An arginine on a loop, long, flexible and positively charged, is the most distinctive residue of this site on PerR, the peroxide-responsive transcriptional repressor of Bacillales. Here a 74-residue minibinder is mutated against it. All structures and outcomes are computed rather than measured, with each effect drawn from comparing modelled interfaces.

Target: MAAQLEQALAKLKTTGVRMTPQRHAILSFLLDSMTHPTADDIYKSLESKFPNMSVATVYNNLKVFIESGLVRELTYGDSSSRFDADMTDHYHAVCEACGKISDFEYPPLPDVEGTAARQTGFQVRGYRLEVYGVCPDCTGITKH

Starting binder: SRRLQRLKDRALMAVENTPDPEEVADEIAEIMRDNPEYADDILEMLISIRDQGGWFDEEGQRLLERVIRRLRRR

Folding the sequences together gives this model.
């Protein structure tokens, strides 16, 4: 956790932005989160400590973090966007029945990026991978 | 008010994202000049953020101090 935060701070410094107390708190909340919070969840968690912070401030900081490659925006159906401070190699599985999002670990897929670049001529800057299915709670896998 | 909160958000974004402290001060001074009924509230916000502690960027804290000093001269 502390090492993840140090890496994030170093990456932000290369973009020329500053780490104010509220910006640091937003990033720390995301790094400590075991869930994928919405901007409103982040705001409500922090509003008492930062009375000058609005939900717009949270969104603006999330945008900076996304542009810096520190945060991924997760959008599924009509729901408000959720955010994940992904400093590690992990991906998401989405339950098509209930919308549950679970993390799973897997190595990076550089051959996907390389193949896409060769076939399209793009300067590929990244990829997003999600798997879809039905979670154990929705399938009833546990049988008595 | 919603207008005051939007002006505070603009001022904070300038502090966080604009590299040159003179440009930060110029932008915030323009906001204060264009919205004199809120100028003291904006300055109080900047002072509150400076004083809150827990800064993780000493250069940014020094920038905010320079900006506050410059804005007070007006």
């Amino acid at each position: 956790m502390a090492a993840q935060l140090e890496q994030a701070l170093a990456k932000l410094k290369t973009t020329g932005v500053r780490m104010t107390p509220q910006r640091h708190a937003i990033l720390s909340f995301l790094l400590d989160s075991m869930t994928h919070p919405t901007a409103d969840d982040i705001y409500k968690s922090l509003e008492s400590k930062f009375p000058n912070m609005s939900v717009a401030t949270v969104y603006n900081n999330l945008k900076v973090f996304i542009e810096s490659g520190l945060v991924r925006e997760l959008t599924y159906g009509d729901s408000s966007s959720r955010f994940d401070a992904d400093m590690t190699d992990h991906y998401h599985a989405v339950c098509e029945a209930c919308g549950k999002i679970s993390d799973f670990e897997y190595p990076p897929l550089p051959d996907v990026e390389g193949t896409a670049a060769r076939q399209t001529g793009f300067q590929v800057r990244g990829y997003r991978l999600e798997v879809y299915g039905v979670c154990p709670d929705c399938t009833g896998i546990t049988k008595h | 008010s919603r207008r005051l909160q939007r002006l505070k958000d603009r001022a904070l974004m300038a502090v966080e994202n604009t590299p040159d402290p003179e440009e930060v001060a110029d932008e915030i001074a323009e906001i204060m000049r264009d919205n004199p009924e809120y100028a003291d509230d904006i300055l109080e916000m900047l002072i509150s953020i400076r004083d809150q502690g827990g800064w993780f960027d000493e250069e940014g804290q020094r920038l905010l101090e320079r900006v506050i000093r410059r804005l007070r001269r007006r």

The starting binder has no reliable placement on the target. Below, residues belong to the binder unless marked as PerR's.

## Mutant 1

What do Asp9→Gln and Asn17→Val in helix 1 do alongside Pro19→Tyr in the following loop?

Prediction: They are expected to hurt. Neither version docks convincingly, so contacts cannot say why.

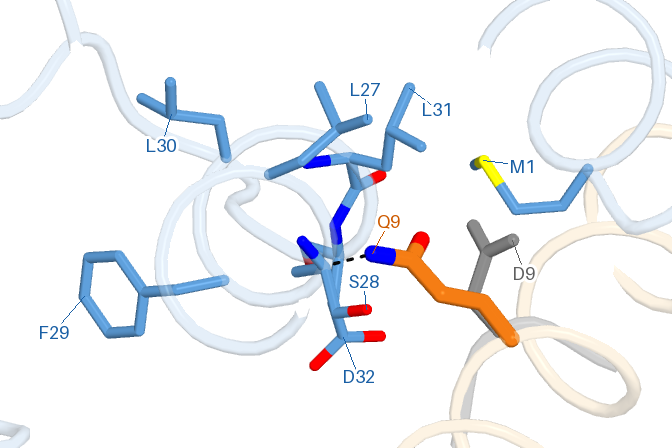
Asp9→Gln, old binder laid onto the new pose, with the old side chain gray, the new orange, and PerR residues including Leu27 and Asp32 blue. Throughout, dashed lines are the polar contacts of just the one model drawn; the text goes by what most predictions agree on, which may be fewer bonds.

## Mutant 2

How does Leu4→Pro fare in helix 1?

Prediction: A loss. Proline can disrupt helices, but there is no dependable pose to interpret.

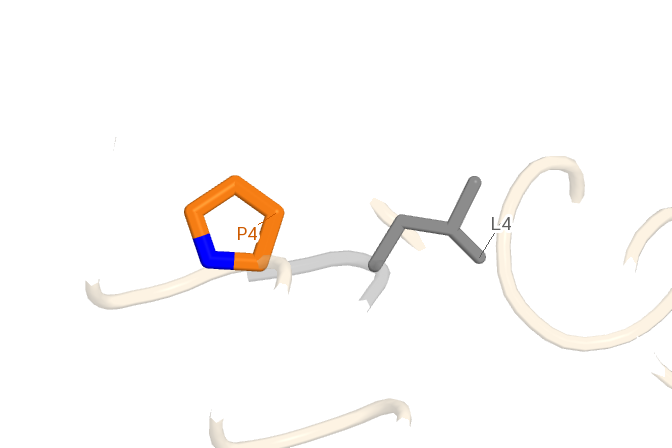
Leu4→Pro, with no PerR residue close enough to draw.

## Mutant 3

What about Arg3→Tyr, Leu12→Tyr and Met13→Ile in helix 1, plus Gly54→Glu in a loop?

Prediction: The set is expected to help, and becomes the best design so far. A definite pose appears, with Tyr12 resting against PerR's Gln22 and Asn52, and Ile13 against its Asn60. Tyr3 and Glu54 make no lasting contact. Tyrosine's ring and hydroxyl plausibly suit this polar surface, though no mutation can be credited alone.

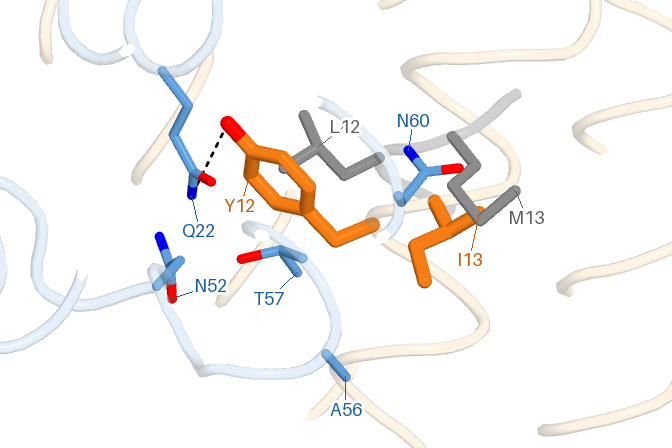
Leu12→Tyr and Met13→Ile near PerR's Gln22, Asn52 and Asn60.

## Mutant 4

What follows from Asn17→Leu, Pro19→Gln, the loop mutation Phe56→Ala and Leu63→Lys in helix 4?

Prediction: A large loss, and the pose becomes uncertain. Leucine cannot replace Asn17's hydrogen bonds to PerR's Arg23 and Asn60, and alanine lacks the ring that covers PerR's Met19, Thr20 and Pro21. Lys63 may also repel PerR's Arg18, which Leu63 touches.

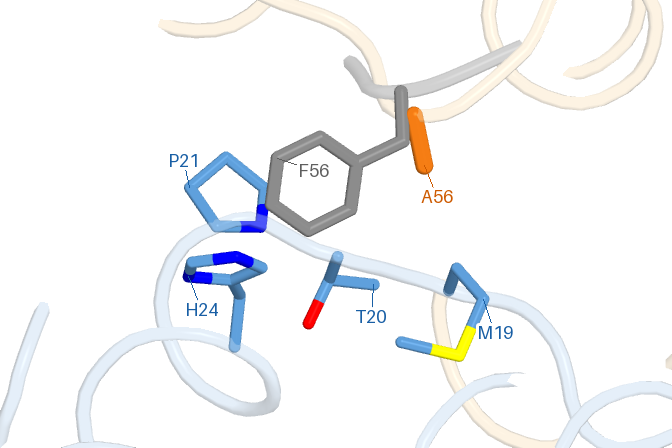
Phe56→Ala, laid onto the earlier pose, beside PerR's Met19, Thr20 and Pro21.

## Mutant 5

How do Asp9→Leu and Val15→Asp in helix 1 combine with the loop mutations Gln52→Phe and Trp55→Val?

Prediction: They are expected to hurt badly, leaving no trustworthy pose. Likely costs include Asp9's hydrogen bond to PerR's Ser54 and Trp55's broad contact with its Pro21.

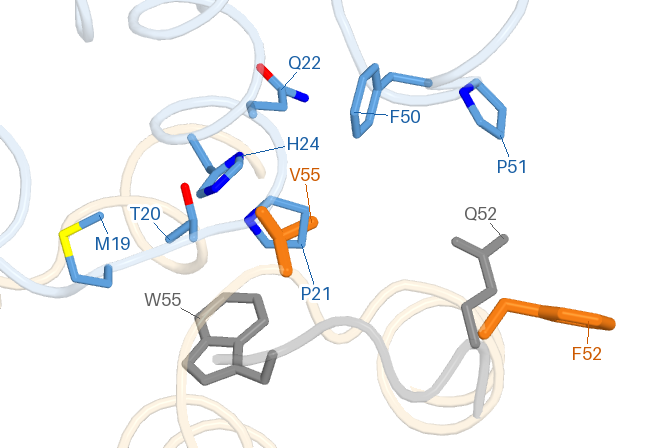
Trp55→Val and Gln52→Phe, laid onto the earlier pose, near PerR's Pro21 and Phe50.

## Mutant 6

What happens with Leu7→Pro, Tyr12→Asn and Glu16→Asp in helix 1, plus Phe56→Asp?

Prediction: The combination is damaging, and docking becomes unclear. Two aromatic contacts go, and aspartate may be too short for Glu16's hydrogen bonds to PerR's Thr20, Asn60 and Asn61.

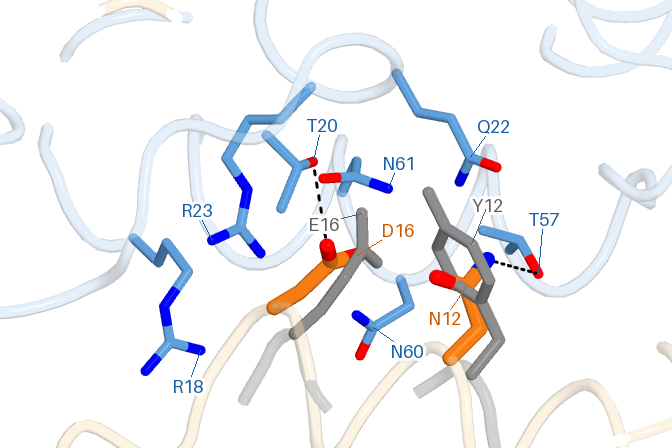
Glu16→Asp and Tyr12→Asn near PerR's Thr20, Gln22 and Asn61.

## Mutant 7

What comes of Glu16→Lys, Asn17→Gly, Pro19→Asp and Phe56→Arg?

Prediction: A large loss, with no settled placement. Glu16 lies against PerR's Arg23, and Phe56 against the stretch following its Arg18, so the new positive charges may be repelled. Glycine also removes Asn17's hydrogen-bonding side chain.

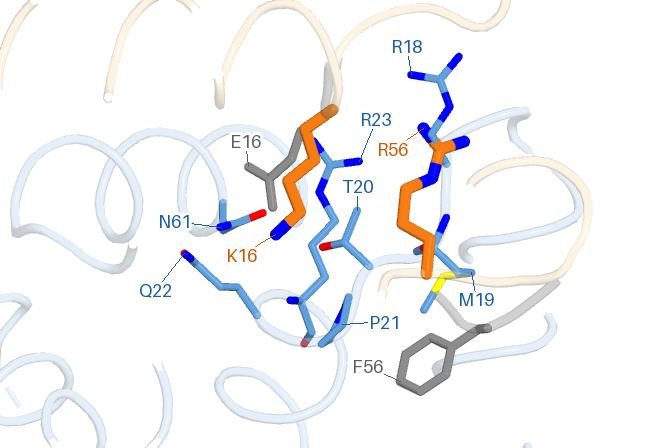
Glu16→Lys and Phe56→Arg, laid onto the earlier pose, near PerR's Arg18 and Arg23.

## Mutant 8

Where do Val15→Trp and Asn17→Leu lead, joined by Thr18→Gln and Phe56→Asn in the loops?

Prediction: To a loss and an unreliable pose. Val15 and Thr18 hold PerR's Arg18 through their backbones, an arrangement that larger side chains might disturb. Asn17's amide and Phe56's ring disappear too.

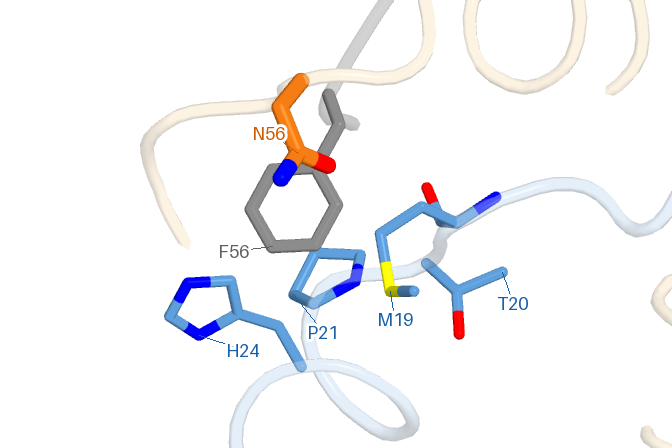
Phe56→Asn beside PerR's Met19, Thr20, Pro21 and His24.

## Mutant 9

What is the effect of Glu16→Trp and Phe56→Thr with Met45→Leu in helix 3?

Prediction: They are highly damaging, and the binder finds no clear position. Tryptophan probably fits poorly into Glu16's polar niche, though Met45's contact with PerR's Asn52 and Phe56's packing are also at stake.

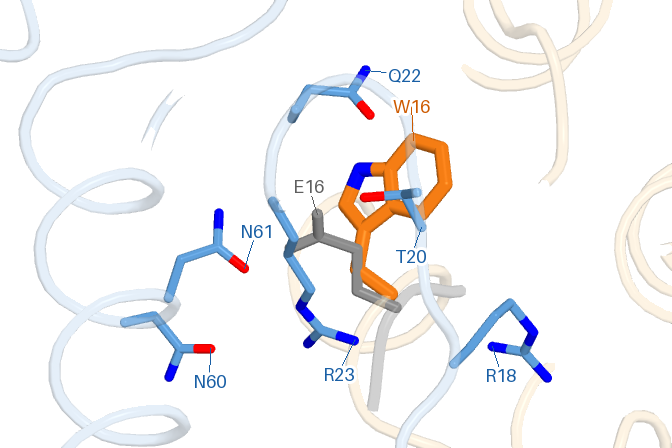
Glu16→Trp among PerR's Thr20, Arg23, Asn60 and Asn61.

## Mutant 10

What does Glu16→Ala do alone?

Prediction: It is expected to hurt. Removing the carboxylate is enough to unsettle the pose, suggesting that its hydrogen bonds help anchor the binder.

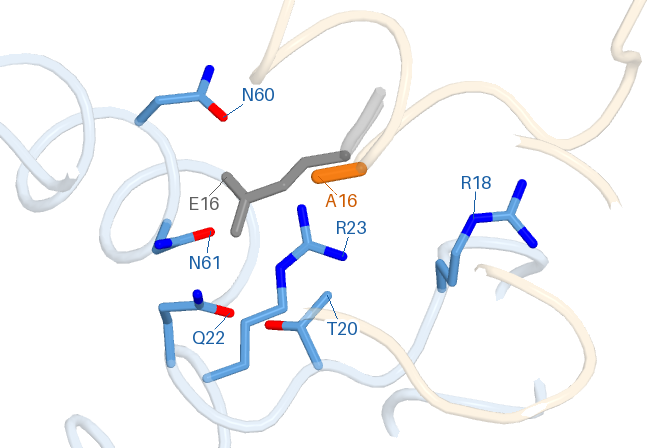
Glu16→Ala near PerR's Thr20, Arg23 and Asn61.

## Mutant 11

How about Asp9→Glu, Ile13→Glu, Glu16→Met and Met45→Tyr?

Prediction: A large loss, without a credible pose. All four positions touch PerR, so the cause is unclear. Methionine approximates glutamate's length but lacks its charge and strong hydrogen bonding.

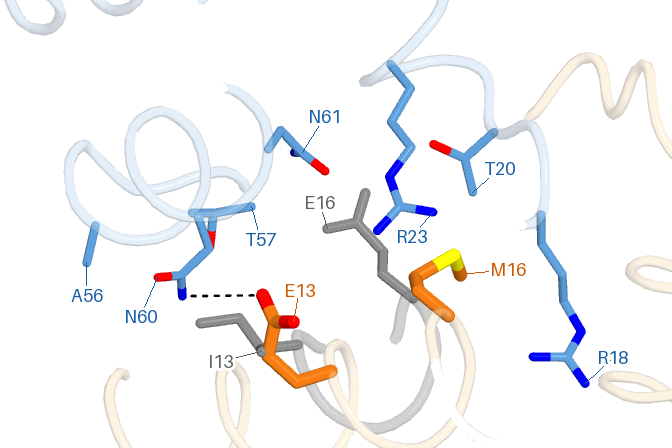
Glu16→Met and Ile13→Glu near PerR's Arg23, Asn60 and Asn61.

## Mutant 12

What follows from Arg2→Pro at the start of helix 1, Asn17→Asp and Phe56→Trp?

Prediction: A gain, and all three carry forward. Asp17 turns a hydrogen bond with PerR's Arg23 into a salt bridge and still bonds to its Asn60, although Glu16 loses its own bond to that asparagine. Trp56 touches PerR's Arg18, Thr20 and Pro21, while Pro2 has no stable contact. Charge pairing is an attractive explanation, but it is not tested alone.

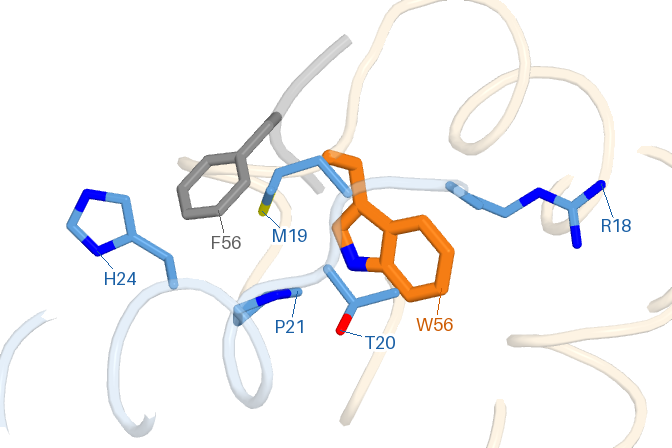
Phe56→Trp beside PerR's Arg18, Thr20 and Pro21.

## Mutant 13

How does this design respond to Glu16→Gly?

Prediction: With a large loss. Backbone bonds to PerR's Arg18 and Arg23 remain, but the salt bridge to Arg23 and hydrogen bonds to the target's Thr20 and Asn61 vanish. New hydrogen bonds from Gln5, Lys8 and Asp9 apparently cannot compensate.

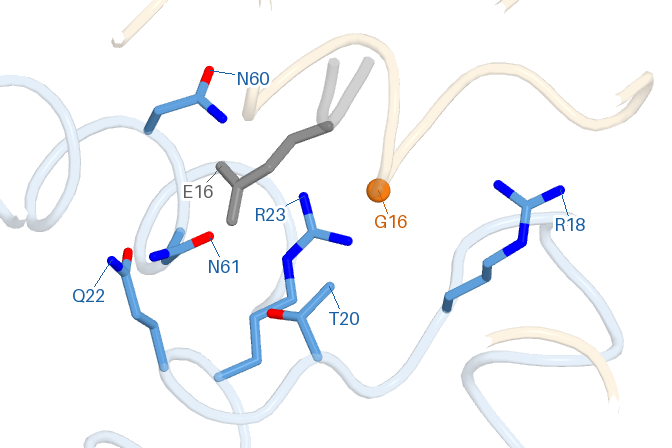
Glu16→Gly among PerR's Arg18, Thr20, Arg23 and Asn61.

## Mutant 14

What does Trp56→Val do alone?

Prediction: It is strongly advantageous, giving the best design so far. Valine trades tryptophan's contacts for PerR's Met19 and His24. Elsewhere, Tyr12 and Ser48 gain hydrogen bonds to PerR's Gln22 and Asn52 respectively, and Glu16's backbone now pairs with the backbone of PerR's Arg18. A compact, branched hydrophobic side chain may let the whole interface settle better.

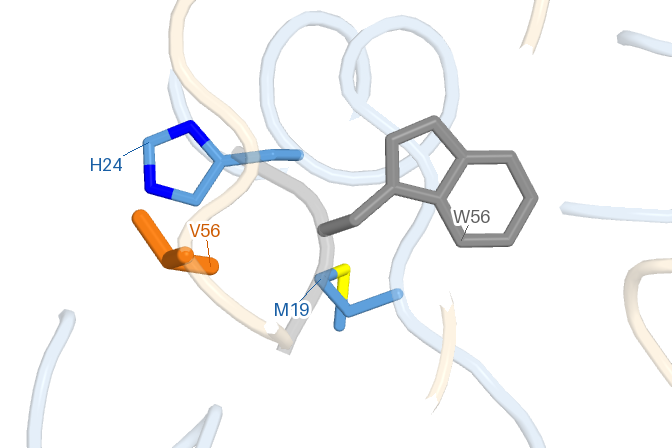
Trp56→Val, old binder laid onto the new pose, beside PerR's Met19 and His24.

## Mutant 15

What about Ile49→Thr in helix 3?

Prediction: It is tolerated, with essentially no change, and is not kept. Ile49 only grazes PerR's Thr20 and Asn52, so threonine's lack of contact probably costs little.

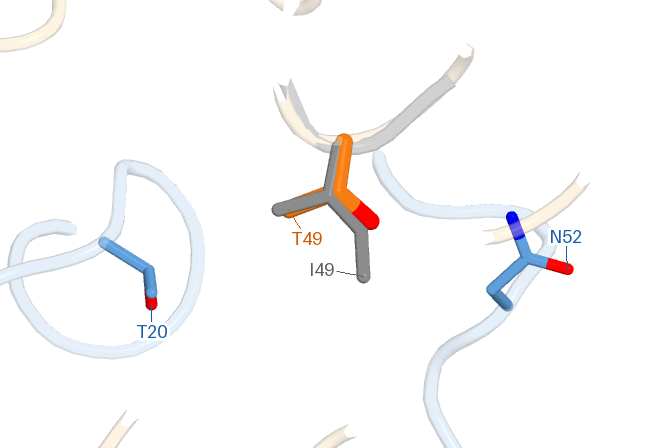
Ile49→Thr near PerR's Thr20 and Asn52.

## Mutant 16

How do Glu16→Asp, Asp17→Asn and Thr18→Tyr fare with Asp41→Glu in helix 3?

Prediction: They are expected to hurt greatly. The shorter Asp16 keeps the salt bridge to PerR's Arg23 but loses the bonds to its Asn61 and Arg18. Asn17 gives up the second salt bridge. Tyr18 retains its backbone bond and Glu41 makes no steady contact, so positions 16 and 17 are the likelier causes.

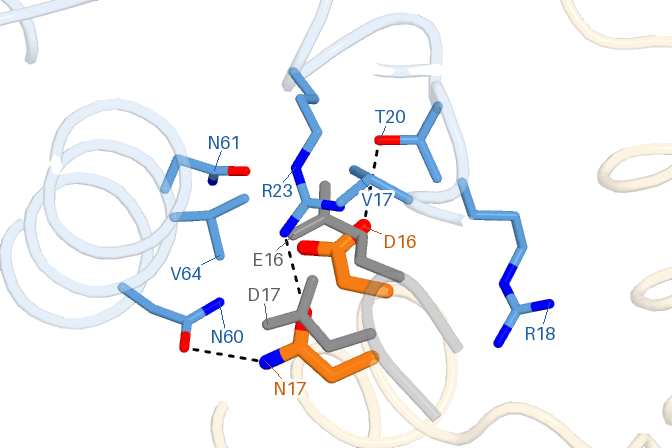
Glu16→Asp and Asp17→Asn near PerR's Arg18, Arg23, Asn60 and Asn61.

## Mutant 17

What happens with Ile49→Gln?

Prediction: A loss. Glutamine merely brushes PerR's Pro21, Gln22, Phe50 and Asn52. Lys8 gains a hydrogen bond, but Tyr12 loses its bond to PerR's Gln22, and Glu16 its backbone pairing with PerR's Arg18. Unlike threonine, the longer glutamine may nudge the interface out of alignment.

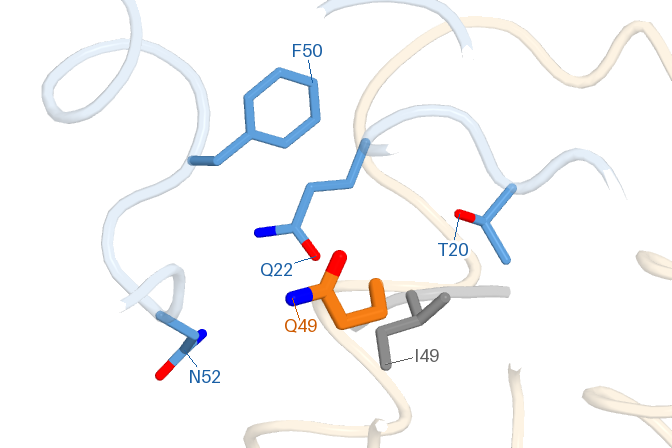
Ile49→Gln near PerR's Gln22, Phe50 and Asn52.

## What PerR wants

The overall best is mutant 14, a large predicted gain over the start. It carries Arg2→Pro, Arg3→Tyr, Leu12→Tyr, Met13→Ile, Asn17→Asp, Gly54→Glu and Phe56→Val.

Final binder: SPYLQRLKDRAYIAVEDTPDPEEVADEIAEIMRDNPEYADDILEMLISIRDQGEWVDEEGQRLLERVIRRLRRR

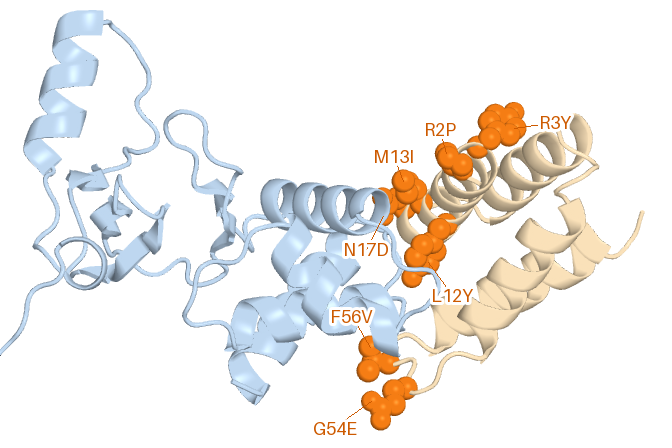
The final complex, with PerR pale blue, the binder pale orange and side chains that differ from the start as orange spheres.

The predictions favor an acidic pair at the end of helix 1, facing PerR's Arg23. Glu16 has the firmest support, combining charge with the reach to bond to PerR's Thr20 and Asn61. Asp17 adds a second salt bridge, while the backbone at positions 15, 16 and 18 holds PerR's Arg18.

Earlier in that helix, Asp9 and Tyr12 offer hydrogen bonds to PerR's Ser54 and Gln22, and Ile13 leans on its Asn60, though none is tested alone. Around PerR's Met19, Pro21 and His24, the models favor hydrophobic loop residues: Trp55 and a compact valine, preferred over tryptophan, at 56.

The predictions argue against trimming Glu16 or placing glutamine at 49. More tentatively, since these mutations come only in groups, they discourage positive charge near the target's arginines, nonpolar residues at 17 and polar ones at 56.